A glutamine sits in a loop of the molybdopterin synthase sulfur carrier subunit, offering hydrogen bonds from both its side chain and its backbone. Beside it, a few strands present a hydrophobic patch rimmed by charged residues. This was the site addressed by a nanobody.

Target sequence: MKVLYFAWLRQKIGMSEESIDLPAHVSDVAGLLDWLSDRGPEFADALTHRQVIRVAVNQEHVTFDAPIKAGDEIALFPPVTGG

Starting nanobody: QVQLQESGGGLVQAGGSLRLSCAASERISSRYDMGWFRQGPGKEREFAAAISSSDGSTYYADSVKGRFTISRDNDKNTVYLQMNSLKPDDTAVYYCAAARVIKEGSGWQLLFDDYWGQGTQVTVSS

Co-folded model of the target and the binder:
């Protein structure tokens, strides 16, 4: 699974993208965000306010209850992302 | 650091054609689609066209649909903008940018990082 971080999410987390092995118990976006938040303080801080985070699965904007699987691409971005 | 370099700009008469090229200094990660933006005199920078790196889908601003065609050569890390039926209103600095197309219902939006080219001037005389 590839995870992409944009704008202030990229800056707080300290990376633009990564590959992860999706944990077997993680089946939706919300579960992924919880798992990412537990990785360390920079992730916990970046992901504290879910209402200002948008998510796309394979380039399609979805809600946090959207299912995910190994091989998906997940993008995390704020509601205002353009210049 | 990835660098983007535009070329192919110039002076052309109304009704003419130009082909812009954007070369990346190295393969950009799969997180990026490629796009063209333009900034006319005294105007804000606006979207012109984008092409998805994943499925090759193309996206155009209404002002250029039917006249501009975006294409990509993955072997050369290069994106092209074919501009036909040019009008004086197409006069602008054209910028290549790394972006990410996000689909949302029947529409779409763009995510940007700070990877922009230097721009190439296109001037269309009447």
């Amino acid at each position: 699974m590839k995870v992409l971080y944009f704008a202030w999410l990229r800056q707080k987390i300290g990376m633009s993208e990564e590959s992860i092995d999706l944990p077997a118990h993680v089946s939706d976006v919300a579960g992924l965000l919880d798992w990412l938040s537990d990785r360390g303080p920079e992730f916990a801080d970046a992901l504290t306010h879910r209402q200002v985070i948008r998510v796309a699965v394979n380039q399609e904007h979805v809600t946090f209850d959207a299912p995910i699987k190994a091989g998906d691409e997940i993008a995390l971005f704020p509601p205002v992302t353009g210049g | 650091q990835v660098q983007l370099q535009e070329s192919g700009g110039g002076l052309v008469q109304a009704g003419g054609s130009l082909r812009l090229s954007c070369a990346a200094s190295e393969r950009i990660s799969s997180r990026y689609d490629m796009g063209w933006f333009r900034q006319g005199p005294g105007k804000e920078r606006e979207f012109a066209a984008a092409i998805s790196s994943s499925d090759g889908s193309t996206y155009y601003a209404d002002s250029v649909k039917g006249r501009f065609t975006i294409s990509r050569d993955n072997d050369k890390n290069t994106v092209y903008l074919q501009m036909n039926s040019l009008k004086p209103d197409d006069t602008a600095v054209y910028y290549c940018a790394a972006a990410r197309v996000i689909k949302e219902g029947s529409g779409w939006q763009l995510l940007f990082d700070d990877y922009w080219g230097q721009g190439t001037q296109v001037t269309v005389s009447s």

Nothing was measured in a lab; every structure and every effect was a computed prediction. Numbering runs sequentially along each chain, without an antibody scheme.

The glutamine is target Gln59, and the patch comprises Leu4, Phe6, Ala75 and Phe77. At the start, the nanobody's CDR3 lay across the patch and paired its backbone with target Gln59 and His61, with further contacts from CDR1 and CDR2. Each round applied one or more substitutions to the best nanobody so far, the current lead.

Round 1 changed Asp33 to Arg in CDR1 and Leu111 to Phe in CDR3. The aspartate had hydrogen-bonded to target Gln59, and the leucine had rested against Phe6 and Phe77. Predicted binding was weaker. The variant could not be placed reliably, and either larger side chain might have been responsible.

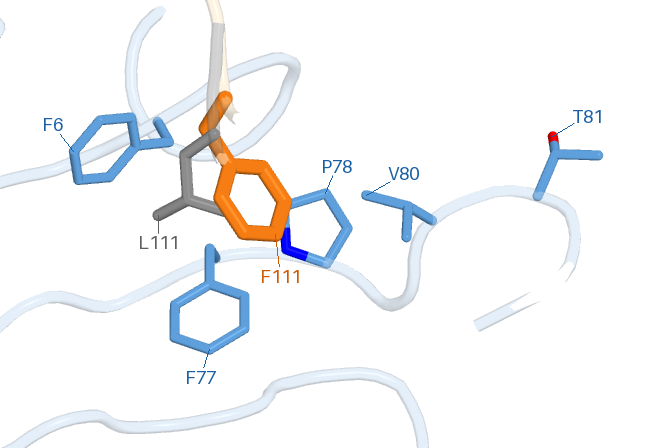
Leu111 to Phe near target Phe6 and Phe77, with the old side chain gray, the new one orange and target residues blue. Each close-up shows one of several predicted models, with close polar atoms joined by dashes; some don't hold up in repeat predictions, and the text doesn't count them.

Round 2 combined Arg31 to Gly, Asp33 to Gly, Lys103 to Val and Leu111 to Arg. Besides the contacts of Asp33 and Leu111, this involved Arg31's with target Leu4, Tyr5, Phe6 and Ser16, and Lys103's backbone bonds to Gln59 and His61. The set was predicted to destabilize the complex. No dependable pose emerged, but stripping two side chains and bringing charge to the patch were plausible costs.

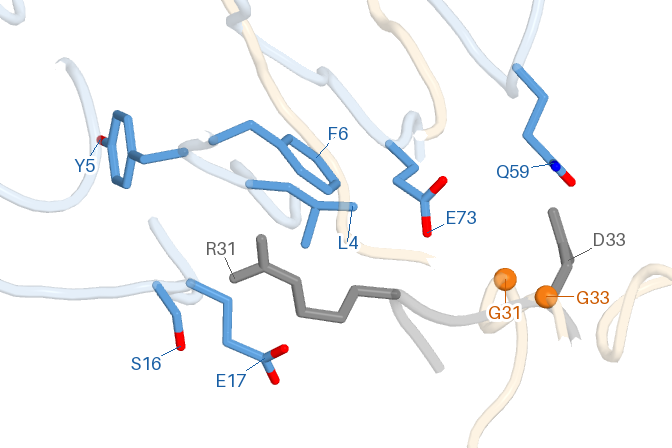
Arg31 to Gly and Asp33 to Gly, overlaid on the earlier pose, near target Leu4, Phe6, Ser16 and Gln59.

Round 3 made Val101 to Arg, Ile102 to Leu, Asp113 to Glu and Asp114 to Tyr in CDR3. The first two residues had engaged the target's Gln59 loop; Asp113 had touched Phe6 and formed a salt bridge with Arg10, which Asp114 only grazed. Binding was predicted to weaken, and the uncertain structure singled out no cause.

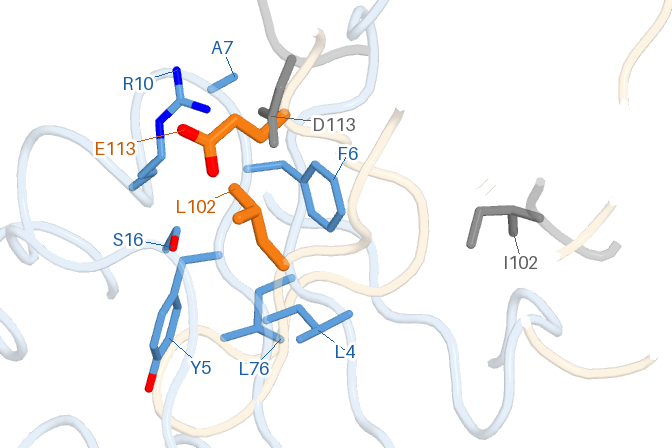
Ile102 to Leu and Asp113 to Glu, overlaid on the earlier pose, with target Leu4, Phe6 and Arg10.

Round 4 tested Leu110 to Gln, at a CDR3 residue that just brushed target Thr81. This was predicted to destabilize the complex, and no reliable pose was found. So slight a contact hardly explained it; perhaps the leucine supported the loop's own shape.

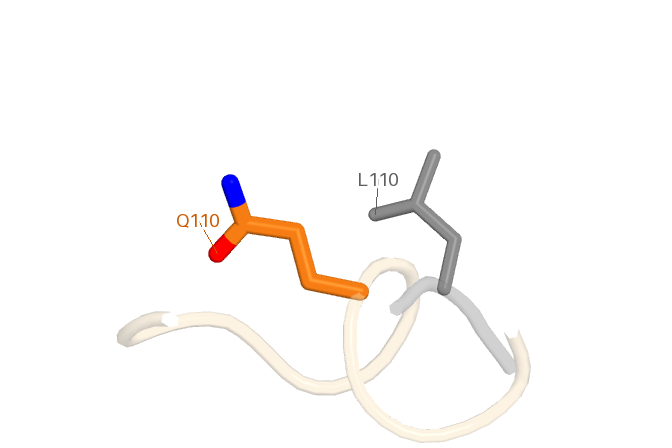
Leu110 to Gln, with no target residue close enough to draw.

In round 5, Lys103 to Arg altered the residue whose backbone paired with target Gln59 and His61. Predicted binding was stronger, and the variant became the current lead. Arginine kept the pairing, lay against Gln59 and hydrogen-bonded to the backbone of target Asn58, probably thanks to the reach and multiple donors of its guanidinium group.

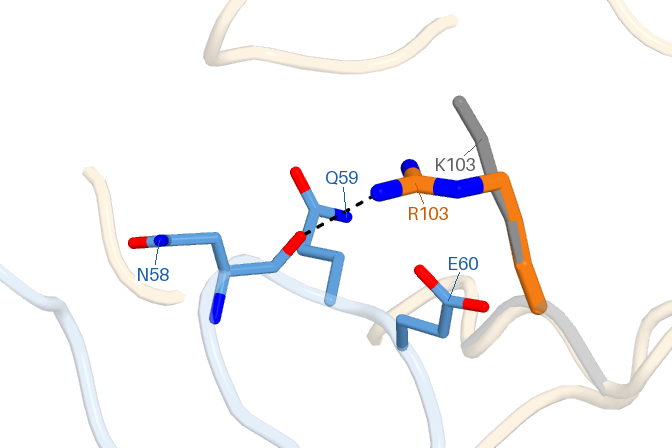
Lys103 to Arg beside target Asn58, Gln59 and Glu60.

Round 6 tried Ser52 to His in CDR2, where the serine had lightly touched target Gln59. The prediction was for weaker binding. With no trustworthy pose, I could only suspect that the ring was too bulky there.

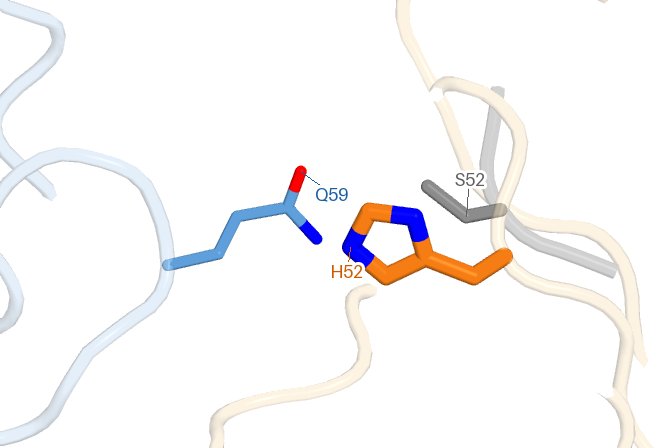
Ser52 to His next to target Gln59.

Round 7 made Phe112 to Gly, removing a CDR3 ring that in the current lead only skimmed target Gly83. Predicted binding hardly moved, so the lead stayed. Glycine grazed target Phe6, a few contacts shifted elsewhere, and the ring seemed dispensable in that pose.

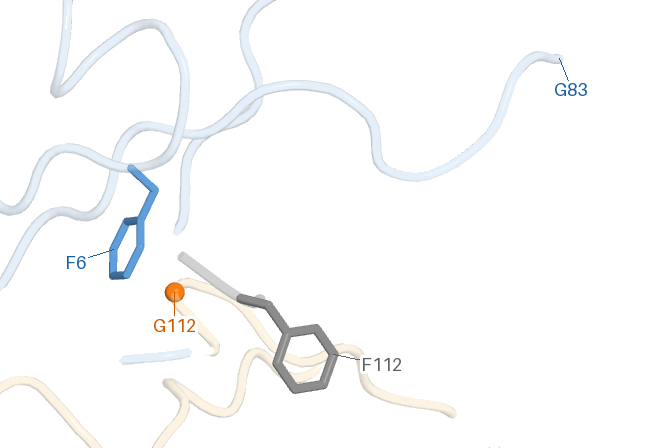
Phe112 to Gly with target Phe6 and Gly83.

Round 8 paired Tyr32 to Leu with Arg103 to Thr. The CDR1 tyrosine had been marginally in contact with target Arg10, while the arginine bonded to Asn58, Gln59 and His61. Predicted binding was far weaker. No pose was reliable, though threonine would be unlikely to reach Asn58, and the loss of the tyrosine may also have mattered.

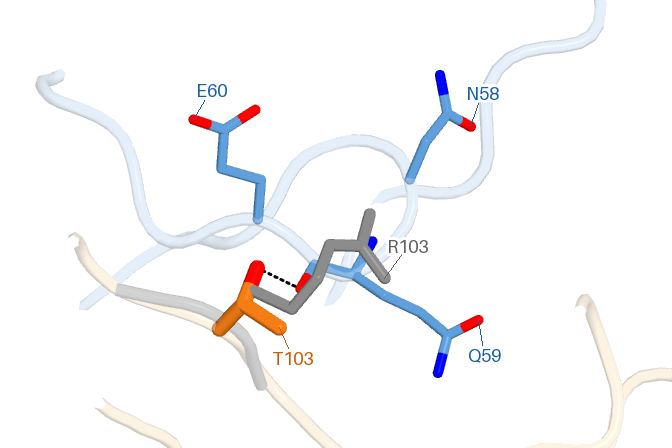
Arg103 to Thr beside target Asn58, Gln59 and Glu60.

Round 9 brought Ser53 to Arg, Arg100 to Tyr, Glu104 to Asp and Asp113 to Phe. Ser53 had no steady partner, and Glu104 bonded to target His61. Arg100 and Asp113 both touched target Phe6, forming salt bridges with Glu73 and Arg10 respectively. Together the substitutions were predicted to stabilize the complex greatly, and all four were carried forward.

The pose shifted. Tyr100 covered target Leu4, Phe6, Gln59 and Ala75 and hydrogen-bonded to Glu73, while Phe113 settled against Leu4 and Phe6. Asp104 kept the His61 contact, Arg53 grazed Gln59, and nanobody Arg31 and Tyr32 now engaged target Glu17. Covering the patch with rings instead of charges was the likeliest benefit, although no substitution was isolated.

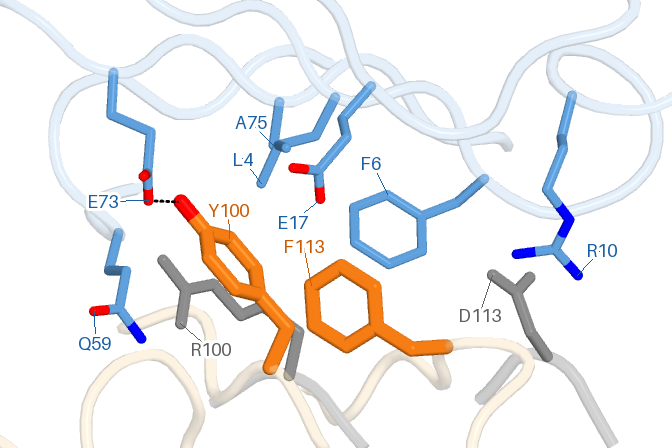
Arg100 to Tyr and Asp113 to Phe among target Leu4, Phe6, Arg10, Glu73 and Ala75.

Round 10 tested Val101 to Ile, at a residue bonded to target Gln59 through its backbone. Predicted binding was essentially unchanged, and valine stayed. The bond persisted, as expected for a contact that needs no particular side chain.

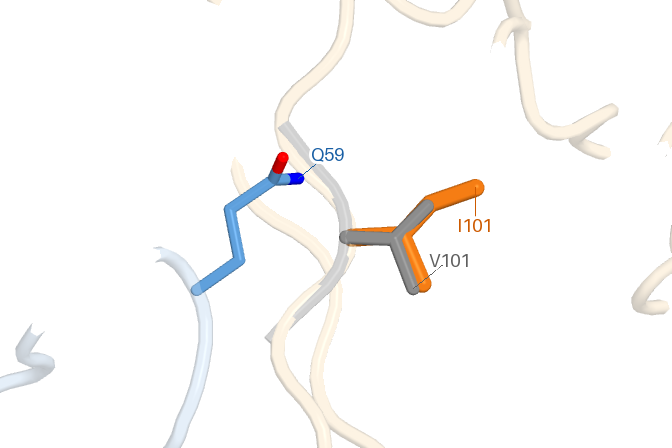
Val101 to Ile beside target Gln59.

Round 11 combined Arg31 to Ile with Tyr100 to His, replacing the salt-bridge partner of target Glu17 and the ring spanning the patch. The pair was predicted to destabilize the complex. Ile31 merely leaned on Glu17, and His100 kept the bond to Glu73 but no longer reached Ala75. Either loss could have outweighed the polar contacts gained elsewhere.

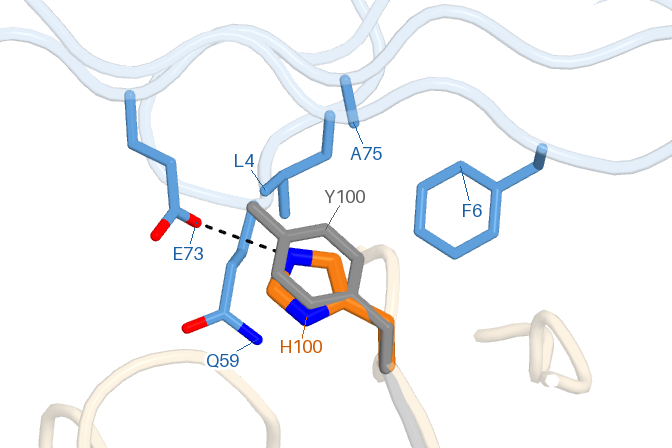
Tyr100 to His with target Leu4, Phe6, Gln59, Glu73 and Ala75.

Round 12 changed Ala99 to Ile, at a CDR3 position with no steady target contact. Binding was predicted to strengthen, making this the current lead. Isoleucine made no steady contact either, though nanobody Arg53 gained a salt bridge to target Glu73. The effect was presumably indirect, perhaps a bracing of the loop's base.

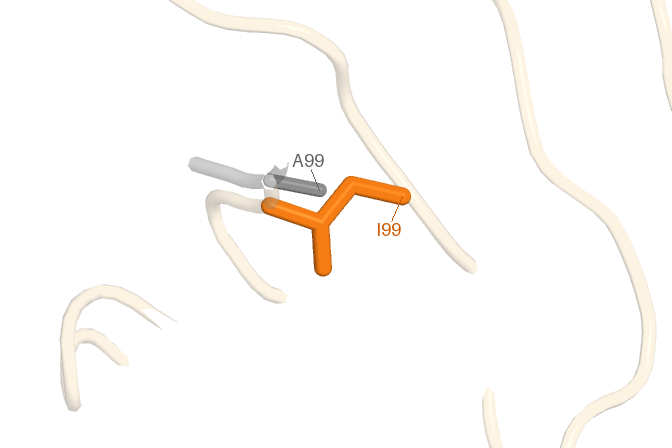
Ala99 to Ile, with no target residue within drawing range.

Round 13 tried Leu110 to Lys, the leucine by then having no lasting contact with the target. This was predicted to destabilize the complex severely. Lysine brushed target Val80 and Thr81, the pose shifted, and the bonds from Asp33 to target Gln59 and from Arg103 to target Asn58 disappeared. As with glutamine earlier, a polar side chain may have unsettled CDR3.

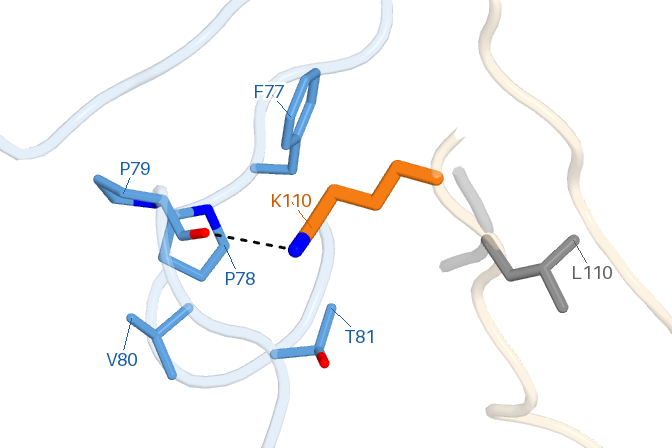
Leu110 to Lys near target Phe77, Val80 and Thr81.

In round 14, Phe113 to Leu replaced the ring lying against target Leu4 and Phe6. Predicted binding stayed level, and phenylalanine was retained. Leucine touched only Phe6, suggesting that a smaller hydrophobic group sufficed.

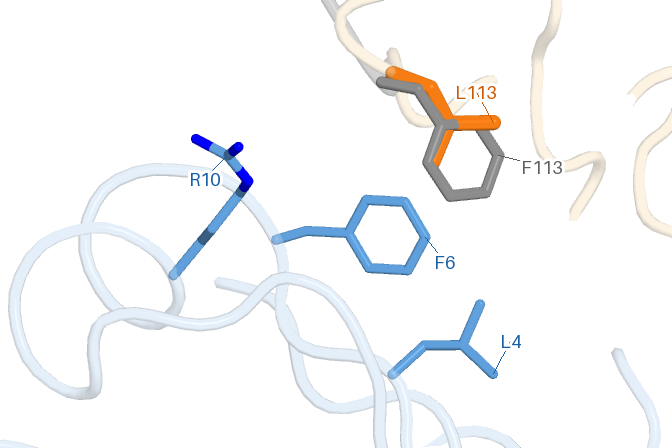
Phe113 to Leu with target Leu4, Phe6 and Arg10.

Round 15 made Ser54 to Tyr in CDR2, where the serine no longer had a steady partner. It made little difference to predicted binding and was not kept. The ring lay against target Gln59, apparently adding little at a residue already well engaged.

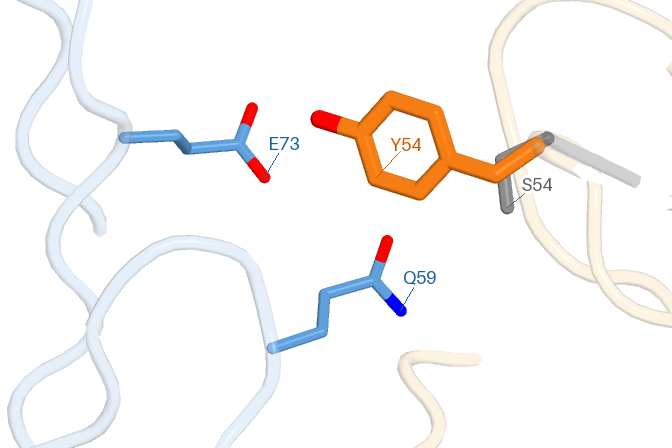
Ser54 to Tyr near target Gln59 and Glu73.

Round 16 joined Tyr100 to Leu with Asp114 to Tyr. The tyrosine had spanned the patch, and the aspartate now formed a salt bridge with target Arg10. Far weaker binding was predicted. Leu100 reached only target Phe6 and Gln59, Tyr114 touched Arg10 without a complementary charge, and Arg103 lost its bond to target Asn58. Both substitutions probably contributed.

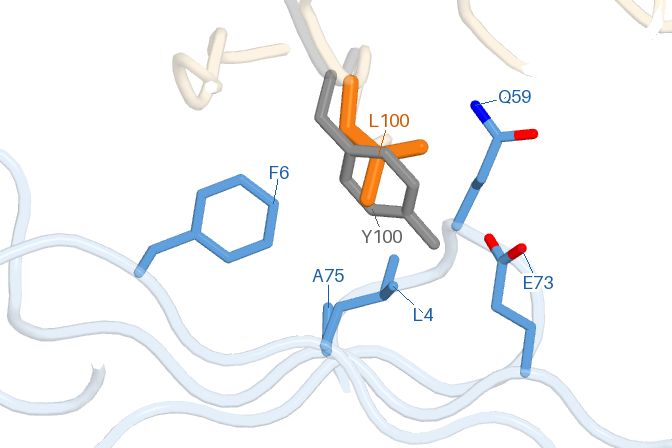
Tyr100 to Leu with target Leu4, Phe6, Gln59, Glu73 and Ala75.

Round 17 combined Val101 to Ile with Gln109 to Ile. The valine's backbone had bonded to target Gln59, and the glutamine had grazed Phe77. The pair was predicted to stabilize the complex and became the current lead. Ile101 kept the bond, while Ile109 nestled against target His61 and Phe77. Since Ile101 alone had been neutral in an earlier lead, the new hydrophobic contact probably explained the gain.

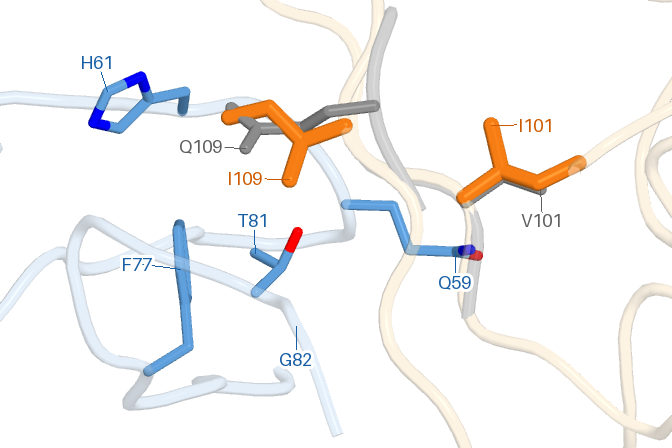
Gln109 to Ile and Val101 to Ile with target Gln59, His61 and Phe77.

Round 18 made Ser54 to Arg and Trp108 to Tyr, at two positions lacking steady target contacts. Predicted binding was about the same, and neither was adopted. Arg54 lay against target Gln59, and Tyr108 stayed clear. Nanobody Arg53 regained a salt bridge lost in the previous round while Arg31 lost its own, possibly an even trade.

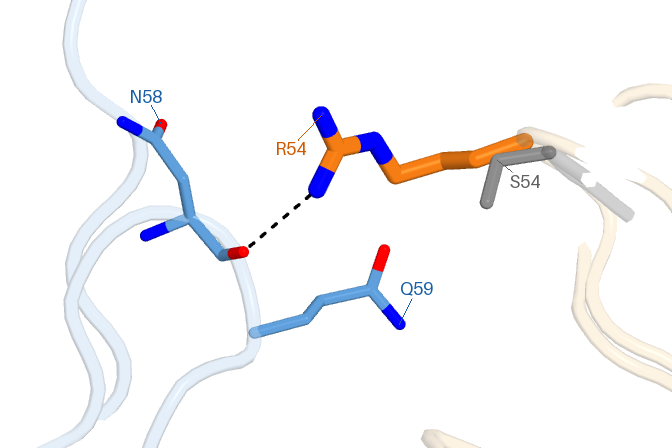
Ser54 to Arg near target Asn58 and Gln59.

Round 19 tested Ile102 to Val, shortening a side chain that touched target Ala56, Glu60, His61 and Phe77. The predicted effect was negligible, so isoleucine remained. Valine kept all but the Glu60 contact, evidently enough to fill this spot.

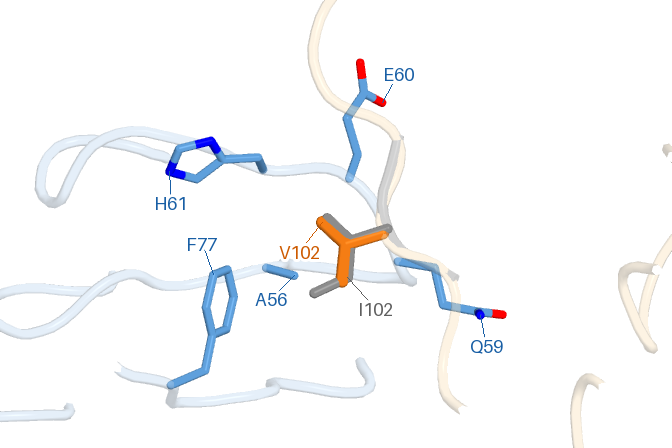
Ile102 to Val among target Ala56, Glu60, His61 and Phe77.

The best design overall was the lead from round 17, with a confidently modelled interface and far stronger predicted binding than the start. It carried Ser53 to Arg, Ala99 to Ile, Arg100 to Tyr, Val101 to Ile, Lys103 to Arg, Glu104 to Asp, Gln109 to Ile and Asp113 to Phe.

Final nanobody: QVQLQESGGGLVQAGGSLRLSCAASERISSRYDMGWFRQGPGKEREFAAAISRSDGSTYYADSVKGRFTISRDNDKNTVYLQMNSLKPDDTAVYYCAAIYIIRDGSGWILLFFDYWGQGTQVTVSS

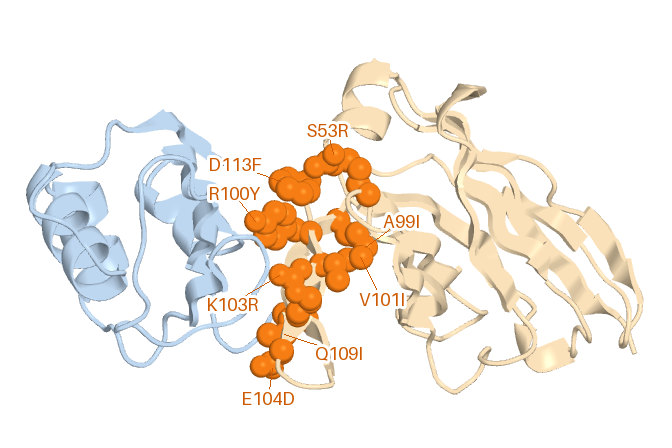
The final complex, target pale blue and nanobody pale orange, with side chains that differ from the start as orange spheres.

For this target, the predictions favored hydrophobic cover from CDR3: tyrosine at nanobody position 100, spanning the patch and bonding to Glu73; phenylalanine or leucine at 113 against Phe6; and aliphatic side chains at 102, 109 and 111 around Phe77. Along the target's Gln59 loop, they favored backbone bonds from positions 101 and 103, with arginine at 103 reaching Asn58. Isoleucine at 99 and leucine at 110 seemed to help indirectly.

At the edges, the best model paired nanobody Arg31, Asp33, Asp104 and Asp114 with target Glu17, Gln59, His61 and Arg10 respectively, though none was tested alone. Positions 54, 108 and 112 appeared tolerant. The predictions argued against glutamine or lysine at 110 and histidine at 52 and, less certainly because other substitutions came with them, against smaller side chains at 100 or 103.